The starting design is a 63-residue minibinder that lays two helices against its target, a cell wall hydrolase SleB domain-containing protein from a marine sediment metagenome. All structures and outcomes here are computed predictions, judged at the interface, and none is measured.

Target sequence: MKNMMRLSDLDIAACTVVGEAAAEPWEGKLGVAYVLINRWRTTSGQFARDDTLATACLRHLQFSVWTAKDPGFSRLYEYGPKGKIYRESMRAVLVAIDGIEPDPTNGALHYHTVASPEWAKSWPPSWASGHEPSATIARHVFYNDVA

Starting design: MLTKEQRIDLLLDFIEYVNNPPPDSDSEEYRKKIAEIRREVDEAPSDDSKLKKLAKRLFGKDL

Here is the predicted structure of the unmutated complex.
């Protein structure tokens, strides 16, 4: 464990899983949660250890959902008044932290959607070229050999 | 004493309690309970004794 885990770190990680995998089944949410934890725990490359879990999540999302005026709380409220999707996403984060279920991505630091987004001229993205997925889970393709 | 799964379930219940305030959530008593939950989660997530006491007080669970 790199640094102490705070409730705020857990909340930010869970919101990240909500934003990335709200419609995904359990294994898909767990896969995304493991990517966050893997990035936080890696000791080399662009995701090096000095970041907290919250910082790792916010860096990952700097170009998308976290730029909205009310990203975390609005998204949680939109997906369910009782926080069902948030609760499942938080469970995935907690399971990944403690390693209770095996990492279904086998140590992935990167993923992309199976389906090409409408804005993309080619798919998979160029960073995936020459690599074999470590897992494909529902709508996501994970890679554990991309730095 | 707590298994990893029991601890996760308790943390989820605490987080849900914090995130879904009861209708009279402005009371000083409620605010003190929330502060206690945040402290226990932040300071000692592996401290089963404090988690068990808090679970009993908030949810009536004997663990």
């Amino acid at each position: 464990m790199k640094n102490m885990m705070r409730l705020s770190d857990l909340d930010i990680a869970a919101c990240t899983v909500v934003g990335e995998a709200a419609a995904e089944p359990w294994e898909g949410k767990l896969g995304v949660a493991y990517v966050l934890i893997n990035r936080w725990r890696t000791t080399s490359g662009q995701f090096a250890r000095d970041d907290t879990l919250a910082t790792a999540c916010l860096r990952h999302l700097q170009f998308s959902v976290w730029t909205a005026k009310d990203p975390g709380f609005s998204r949680l409220y939109e997906y369910g008044p009782k926080g069902k999707i948030y609760r499942e996403s938080m469970r995935a984060v907690l399971v990944a932290i403690d390693g209770i279920e095996p990492d279904p991505t086998n140590g992935a630091l990167h993923y992309h959607t199976v389906a090409s987004p409408e804005w993309a001229k080619s798919w998979p993205p160029s960073w995936a070229s020459g690599h074999e997925p470590s897992a494909t889970i529902a709508r996501h393709v994970f890679y554990n050999d991309v730095a | 004493m707590l298994t990893k799964e029991q601890r996760i379930d308790l943390l989820l219940d605490f987080i849900e309690y914090v995130n879904n305030p009861p209708p009279d959530s402005d009371s000083e008593e409620y605010r003190k309970k929330i502060a206690e939950i945040r402290r226990e989660v932040d300071e000692a997530p592996s401290d089963d004794s404090k988690l068990k006491k808090l679970a009993k007080r908030l949810f009536g669970k004997d663990l």

The binder's first helix runs along a target helix. Binder Ile8, Leu11, Leu12 and Ile15 cover a hydrophobic strip that includes target Met90 and Leu94, while Asp9, Asp13 and Glu16 pair with target Arg87 and Arg91. On the binder's second helix, Arg38, Val41 and Asp42 gather around target Leu7. This design is the first lead.

## Step 1

N20Q and R38M replace binder Asn20, which grazes target Pro81 and Lys82, and Arg38, which rests against target Leu7. The variant is a poorer predicted binder and is set aside. It cannot be placed reliably on the target, so no contacts are available to explain the drop.

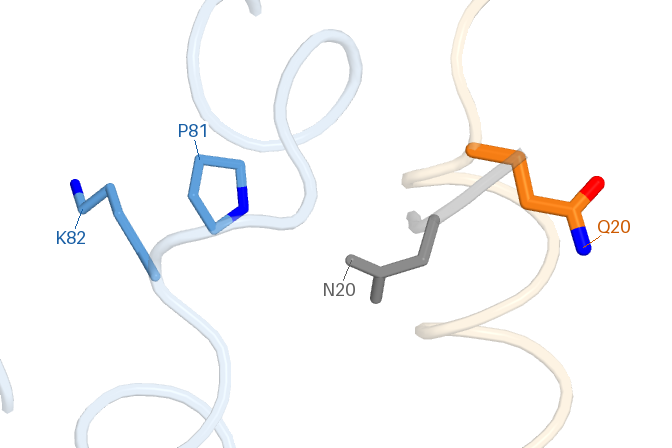
N20Q near target Pro81 and Lys82, with the old side chain gray, the new one orange and target residues blue. Only one of the repeated predictions is pictured each time, with dashes for its possible hydrogen bonds; the discussion ignores those that don't recur across predictions.

## Step 2

K4T and E5Y alter two binder residues lying against target Ile100, with Lys4 also hydrogen-bonding to the backbone of target Asp98. The pair scores level with the current lead and is not kept. Both new residues still meet Ile100. The Asp98 bond goes and Tyr5 gains one to target Glu101, possibly an even trade.

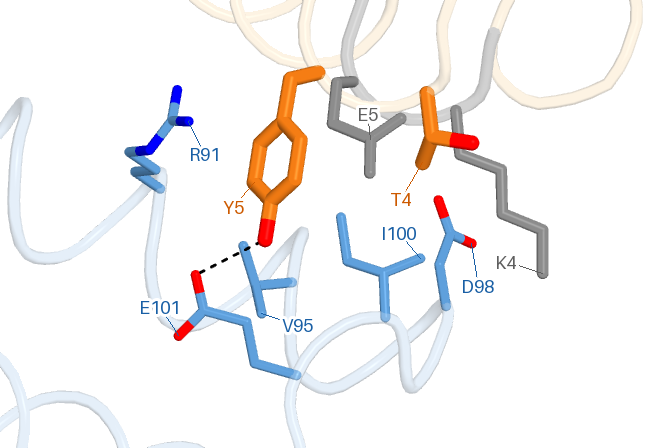
E5Y and K4T beside target Asp98, Ile100 and Glu101.

## Step 3

E16D shortens a binder acid that forms a salt bridge with target Arg87, and V41I enlarges a residue touching target Leu7. The result is predicted to bind better and becomes the current lead. Asp16 only brushes Arg87, while Ile41 stays against Leu7. Its extra carbon may fill that space more snugly, though neither substitution is tested alone.

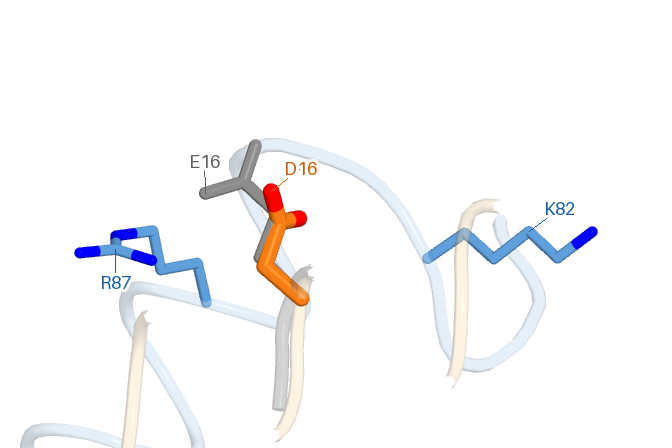
E16D with target Lys82 and Arg87.

## Step 4

L12E and N19Y change binder Leu12, nestled among target Arg87, Met90, Arg91 and Leu94, and Asn19, which skims target Asp11, Pro81, Lys82 and Tyr86. This design scores below the current lead, and its placement is uncertain. Burying a charge against Met90 and Leu94 is probably costly despite the nearby arginines, but the bulky tyrosine could contribute.

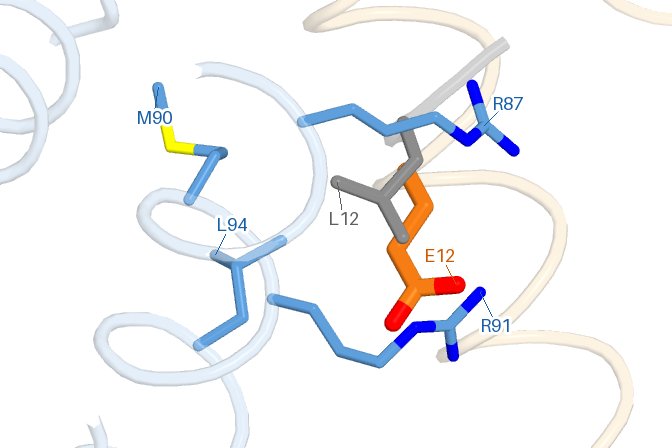
L12E, overlaid on the earlier design's pose, among target Arg87, Met90, Arg91 and Leu94.

## Step 5

I8V trims the binder residue touching target Leu94, Val95 and Ile100, and I41T puts a hydroxyl beside target Leu7. The variant is predicted to bind more weakly, so the lead stands. Val8 no longer reaches Val95. Thr41 still meets Leu7, but binder Arg38 loses that contact, suggesting that a polar neighbor loosens the cluster.

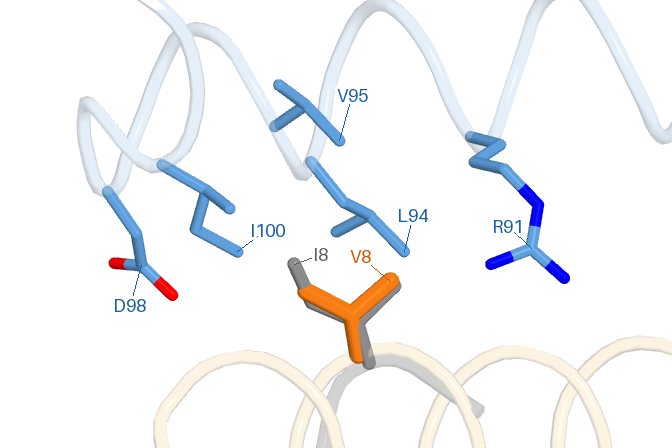
I8V facing target Leu94, Val95 and Ile100.

## Step 6

I8Q replaces the same hydrophobic binder residue, and R38I removes an arginine that in the current lead both touches target Leu7 and pairs with target Asp11. This is a far poorer predicted binder, with no dependable docked arrangement. Glutamine probably suits the greasy patch at target Leu94 badly, and isoleucine cannot make the salt bridge.

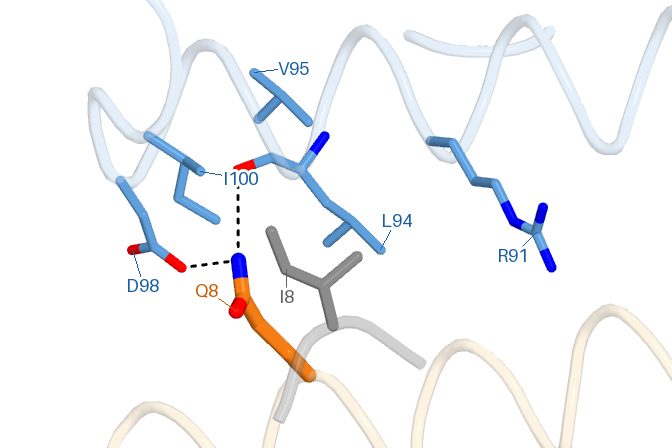
I8Q beside target Leu94, Val95 and Ile100.

## Step 7

I8V again shortens the binder's contact with target Leu94, Val95 and Ile100, now with D16Q, which neutralizes the acid at the edge of target Arg87. The pair is predicted to bind worse and is dropped. The model settles on no clear binding mode, so lost attraction to Arg87 is only a possible cause.

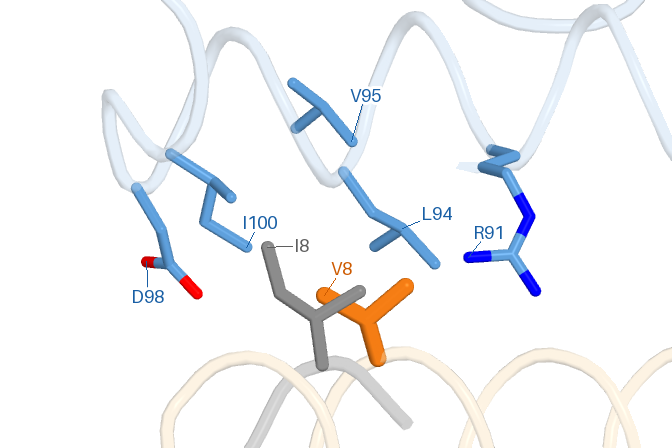
I8V near target Arg91, Leu94, Val95 and Ile100.

## Step 8

L12A strips most of the binder side chain lying between target Met90 and Leu94, and I41L reshapes the one against target Leu7. The variant scores far below the current lead and cannot be positioned with confidence. Alanine would likely leave a hollow in the middle of the interface, though the effect of Leu41 cannot be separated out.

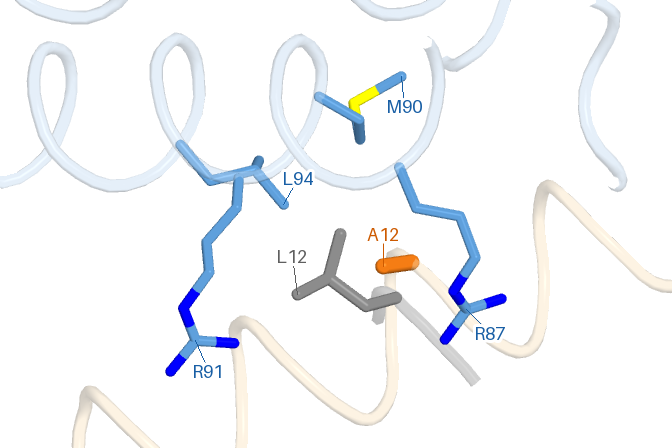
L12A among target Arg87, Met90, Arg91 and Leu94.

## Step 9

R38M and D42N remove two binder charges. Arg38 contacts target Leu7 and Asp11, while Asp42 leans on target Arg6 and hydrogen-bonds to the Leu7 backbone. The design is predicted to bind more weakly and is discarded. Met38 keeps Leu7 but loses the salt bridge, and Asn42 only grazes target Met5. Losing both polar links may loosen the second helix's hold.

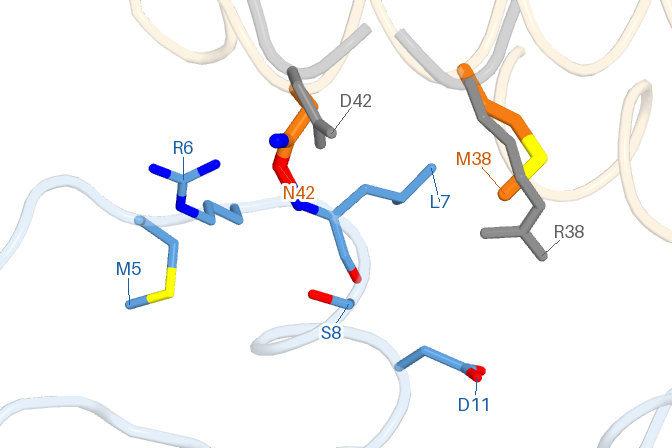
D42N and R38M near target Met5, Arg6, Leu7 and Asp11.

## Step 10

D16E lengthens the binder acid that brushes target Arg87, and D42S shrinks the residue contacting target Arg6 and the Leu7 backbone. Predicted binding is about unchanged, and the current lead stays. Glu16 restores the salt bridge, while Ser42 keeps the backbone bond but leaves Arg6. Gain and loss may cancel.

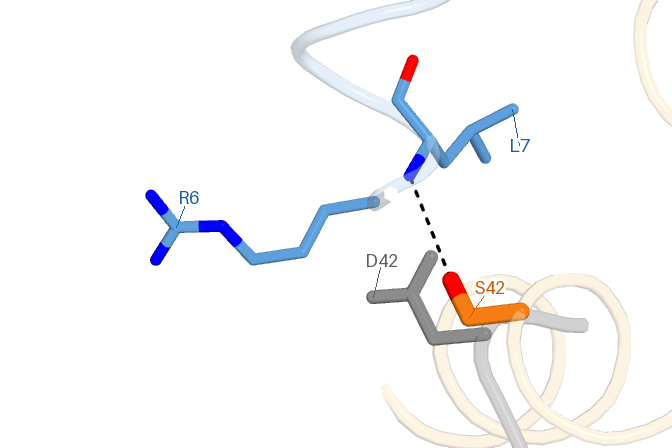
D42S beside target Arg6 and Leu7.

## Step 11

L12I moves the branch point of the binder leucine touching target Arg87, Met90, Arg91 and Leu94. R38D reverses the charge paired with target Asp11. The variant is predicted to bind far worse, and no trustworthy complex emerges. Asp38 could repel Asp11, and isoleucine, with its bulk nearer the backbone, may fit the leucine's site poorly.

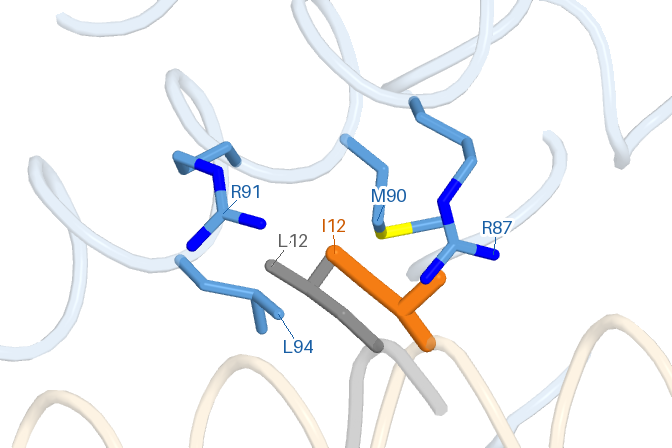
L12I with target Arg87, Met90, Arg91 and Leu94.

## Step 12

D13E and I15M lengthen binder Asp13, paired with target Arg87, and Ile15, which touches target Leu7, Tyr86 and Met90. This is a poorer predicted binder and is not kept. Glu13 finds no lasting partner, Met15 exchanges Tyr86 for target Asp11, and binder Lys4 gains a contact with target Asp98. The lost salt bridge and aromatic contact probably outweigh these additions.

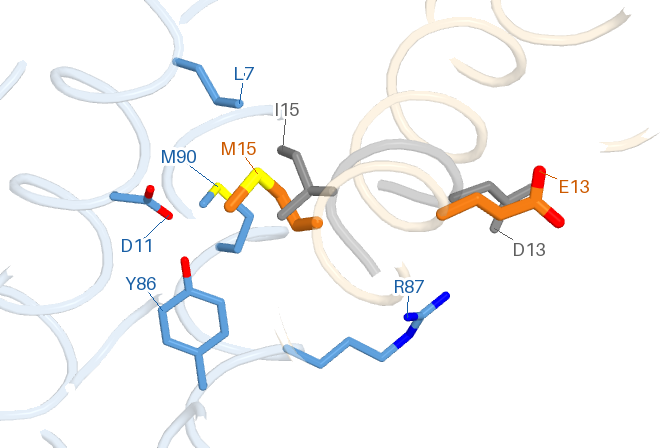
I15M and D13E with target Leu7, Asp11, Tyr86, Arg87 and Met90.

## Step 13

K4R and L11F enlarge binder Lys4, against target Ile100, and Leu11, against target Leu94. The pair scores below the current lead, leaving its position on the target in doubt. A rigid ring might crowd Leu94, but there are no contacts to confirm this.

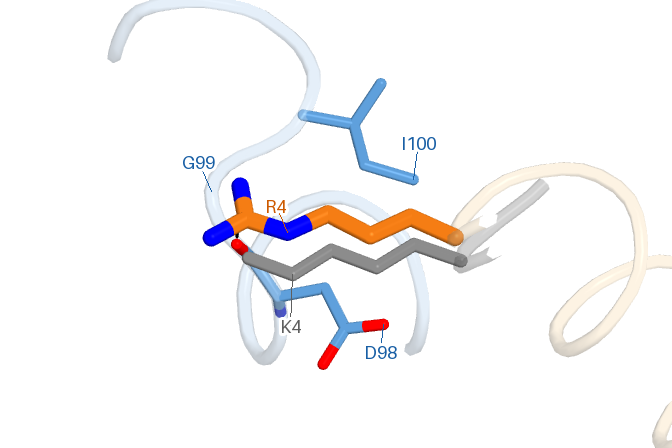
K4R near target Asp98, Gly99 and Ile100.

## Step 14

D9E extends the binder acid paired with target Arg91, and P45M replaces a second-helix proline that has no persistent target contact. The design is predicted to bind far more tightly and becomes the current lead. Glu9 now bridges both target Arg87 and Arg91, and Met45 lies against target Met5, Arg6, Leu7 and Leu10. The extra salt bridge and the newly covered hydrophobic surface plausibly both help.

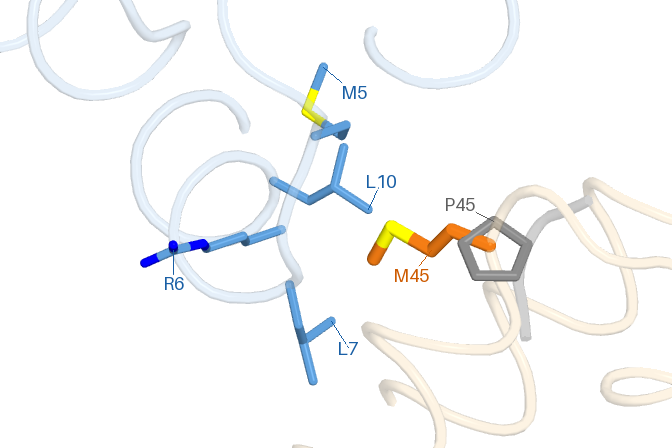
P45M beside target Met5, Arg6, Leu7 and Leu10.

## Step 15

E9H removes the binder acid bridging target Arg87 and Arg91, and I41A cuts back the side chain on target Leu7. The variant scores far below the current lead. His9 only skims Arg91, and binder Leu12 and Asp13 both lose Arg87, while Ala41 still touches Leu7. The charge network seems to unravel, and alanine probably covers Leu7 less well.

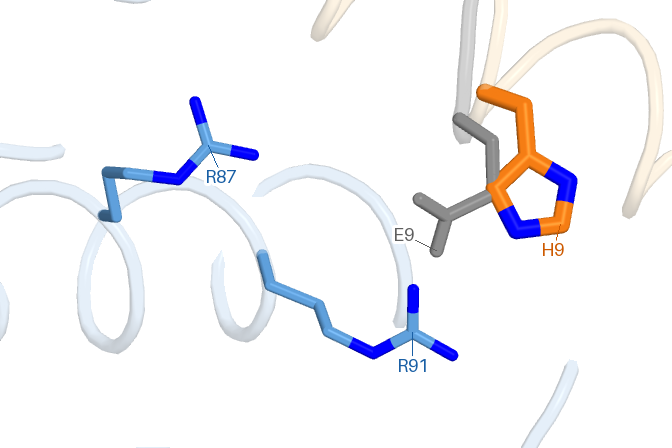
E9H facing target Arg87 and Arg91.

## Step 16

I8V and D42N return, changing the binder residue on target Leu94, Val95 and Ile100 and the one on target Arg6 and the Leu7 backbone. The result is a better predicted binder and becomes the current lead. Val8 touches only Leu94, while Asn42 keeps Arg6 and the backbone bond and also nestles against Leu7.

Both substitutions appeared earlier in poorer designs, so context seems to matter. Here binder Arg38 is intact and Met45 is present, which may hold Asn42 in place.

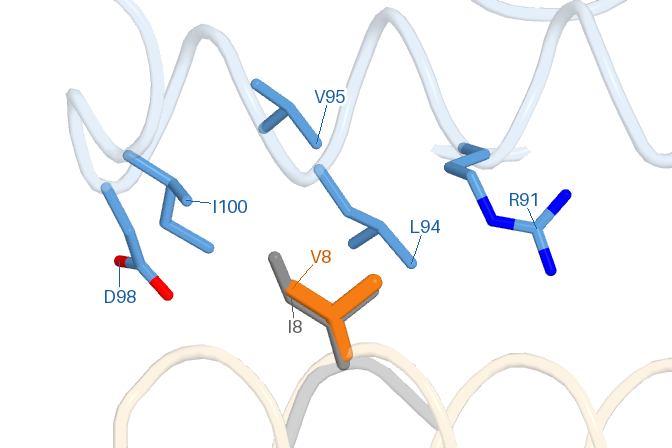
I8V with target Leu94, Val95, Asp98 and Ile100.

## Step 17

V18L and K61I change two binder residues that make no consistent target contact. The variant scores about the same as the current lead and is not adopted. Leu18 just reaches target Leu7 and Ile61 stays clear, so probably too little surface is buried to matter.

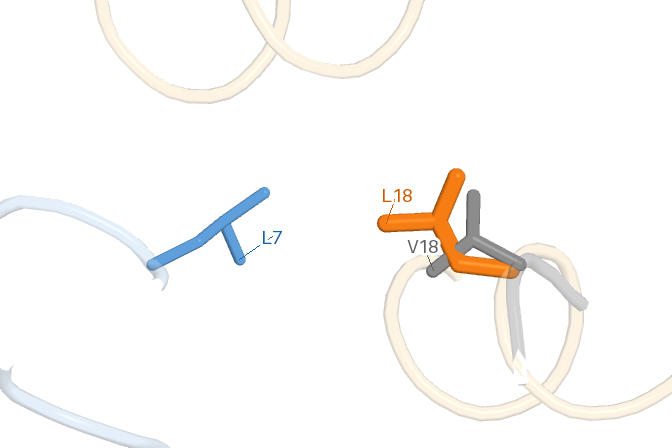
V18L near target Leu7.

## Step 18

V18L, at a binder position out of regular contact, is now paired with S46G, in a binder loop that grazes target Met4. Predicted binding is again similar, and the lead holds. Leu18 brushes target Leu7 and Gly46 leaves Met4. Binder Glu9 and Asp13 lose their salt bridges to target Arg87, and Leu12 its backbone hydrogen bond to it. The contacts do not explain why this costs so little.

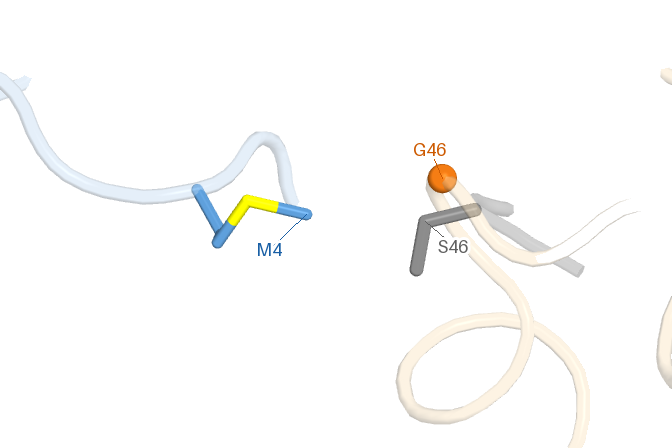
S46G near target Met4.

## The final design

The best design overall comes from step 16 and carries I8V, D9E, E16D, V41I, D42N and P45M. It is a far better predicted binder than the start, with a confidently modelled interface in which binder Asp16 also forms a salt bridge with target Arg87.

Final design: MLTKEQRVELLLDFIDYVNNPPPDSDSEEYRKKIAEIRREINEAMSDDSKLKKLAKRLFGKDL

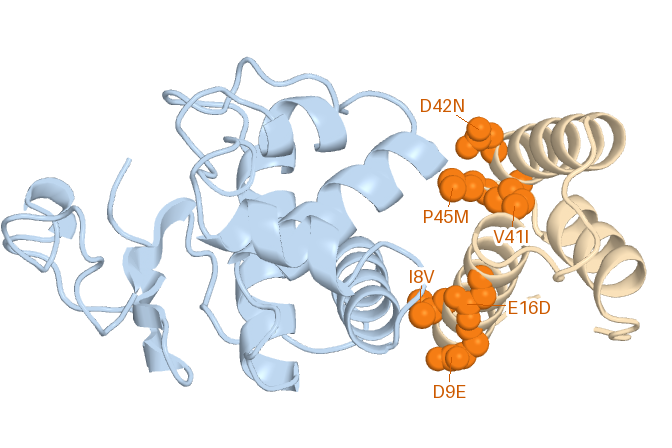
The whole final complex, with the target pale blue, the binder pale orange and side chains that differ from the start as orange spheres.

## What the target wants

Because substitutions come in pairs, preferences at single positions are inferences. On the binder's first helix, the predictions favor aliphatic side chains over target Met90 and Leu94: leucine at 11 and 12, isoleucine at 15, and valine or isoleucine at 8. Beside them, they favor acids facing target Arg87 and Arg91, namely Glu9, Asp13 and either acid at 16. Binder Lys4 and Glu5 appear more tolerant, although they contact target Ile100.

On the second helix, the predictions favor enclosing target Leu7 with Arg38, Ile41 and Met45, plus a residue at 42, such as asparagine, that hydrogen-bonds to its backbone. They disfavor designs that replace binder Leu12 or Arg38, put a polar residue at 8, put a small or polar one at 41, or remove the acids facing the target's arginines.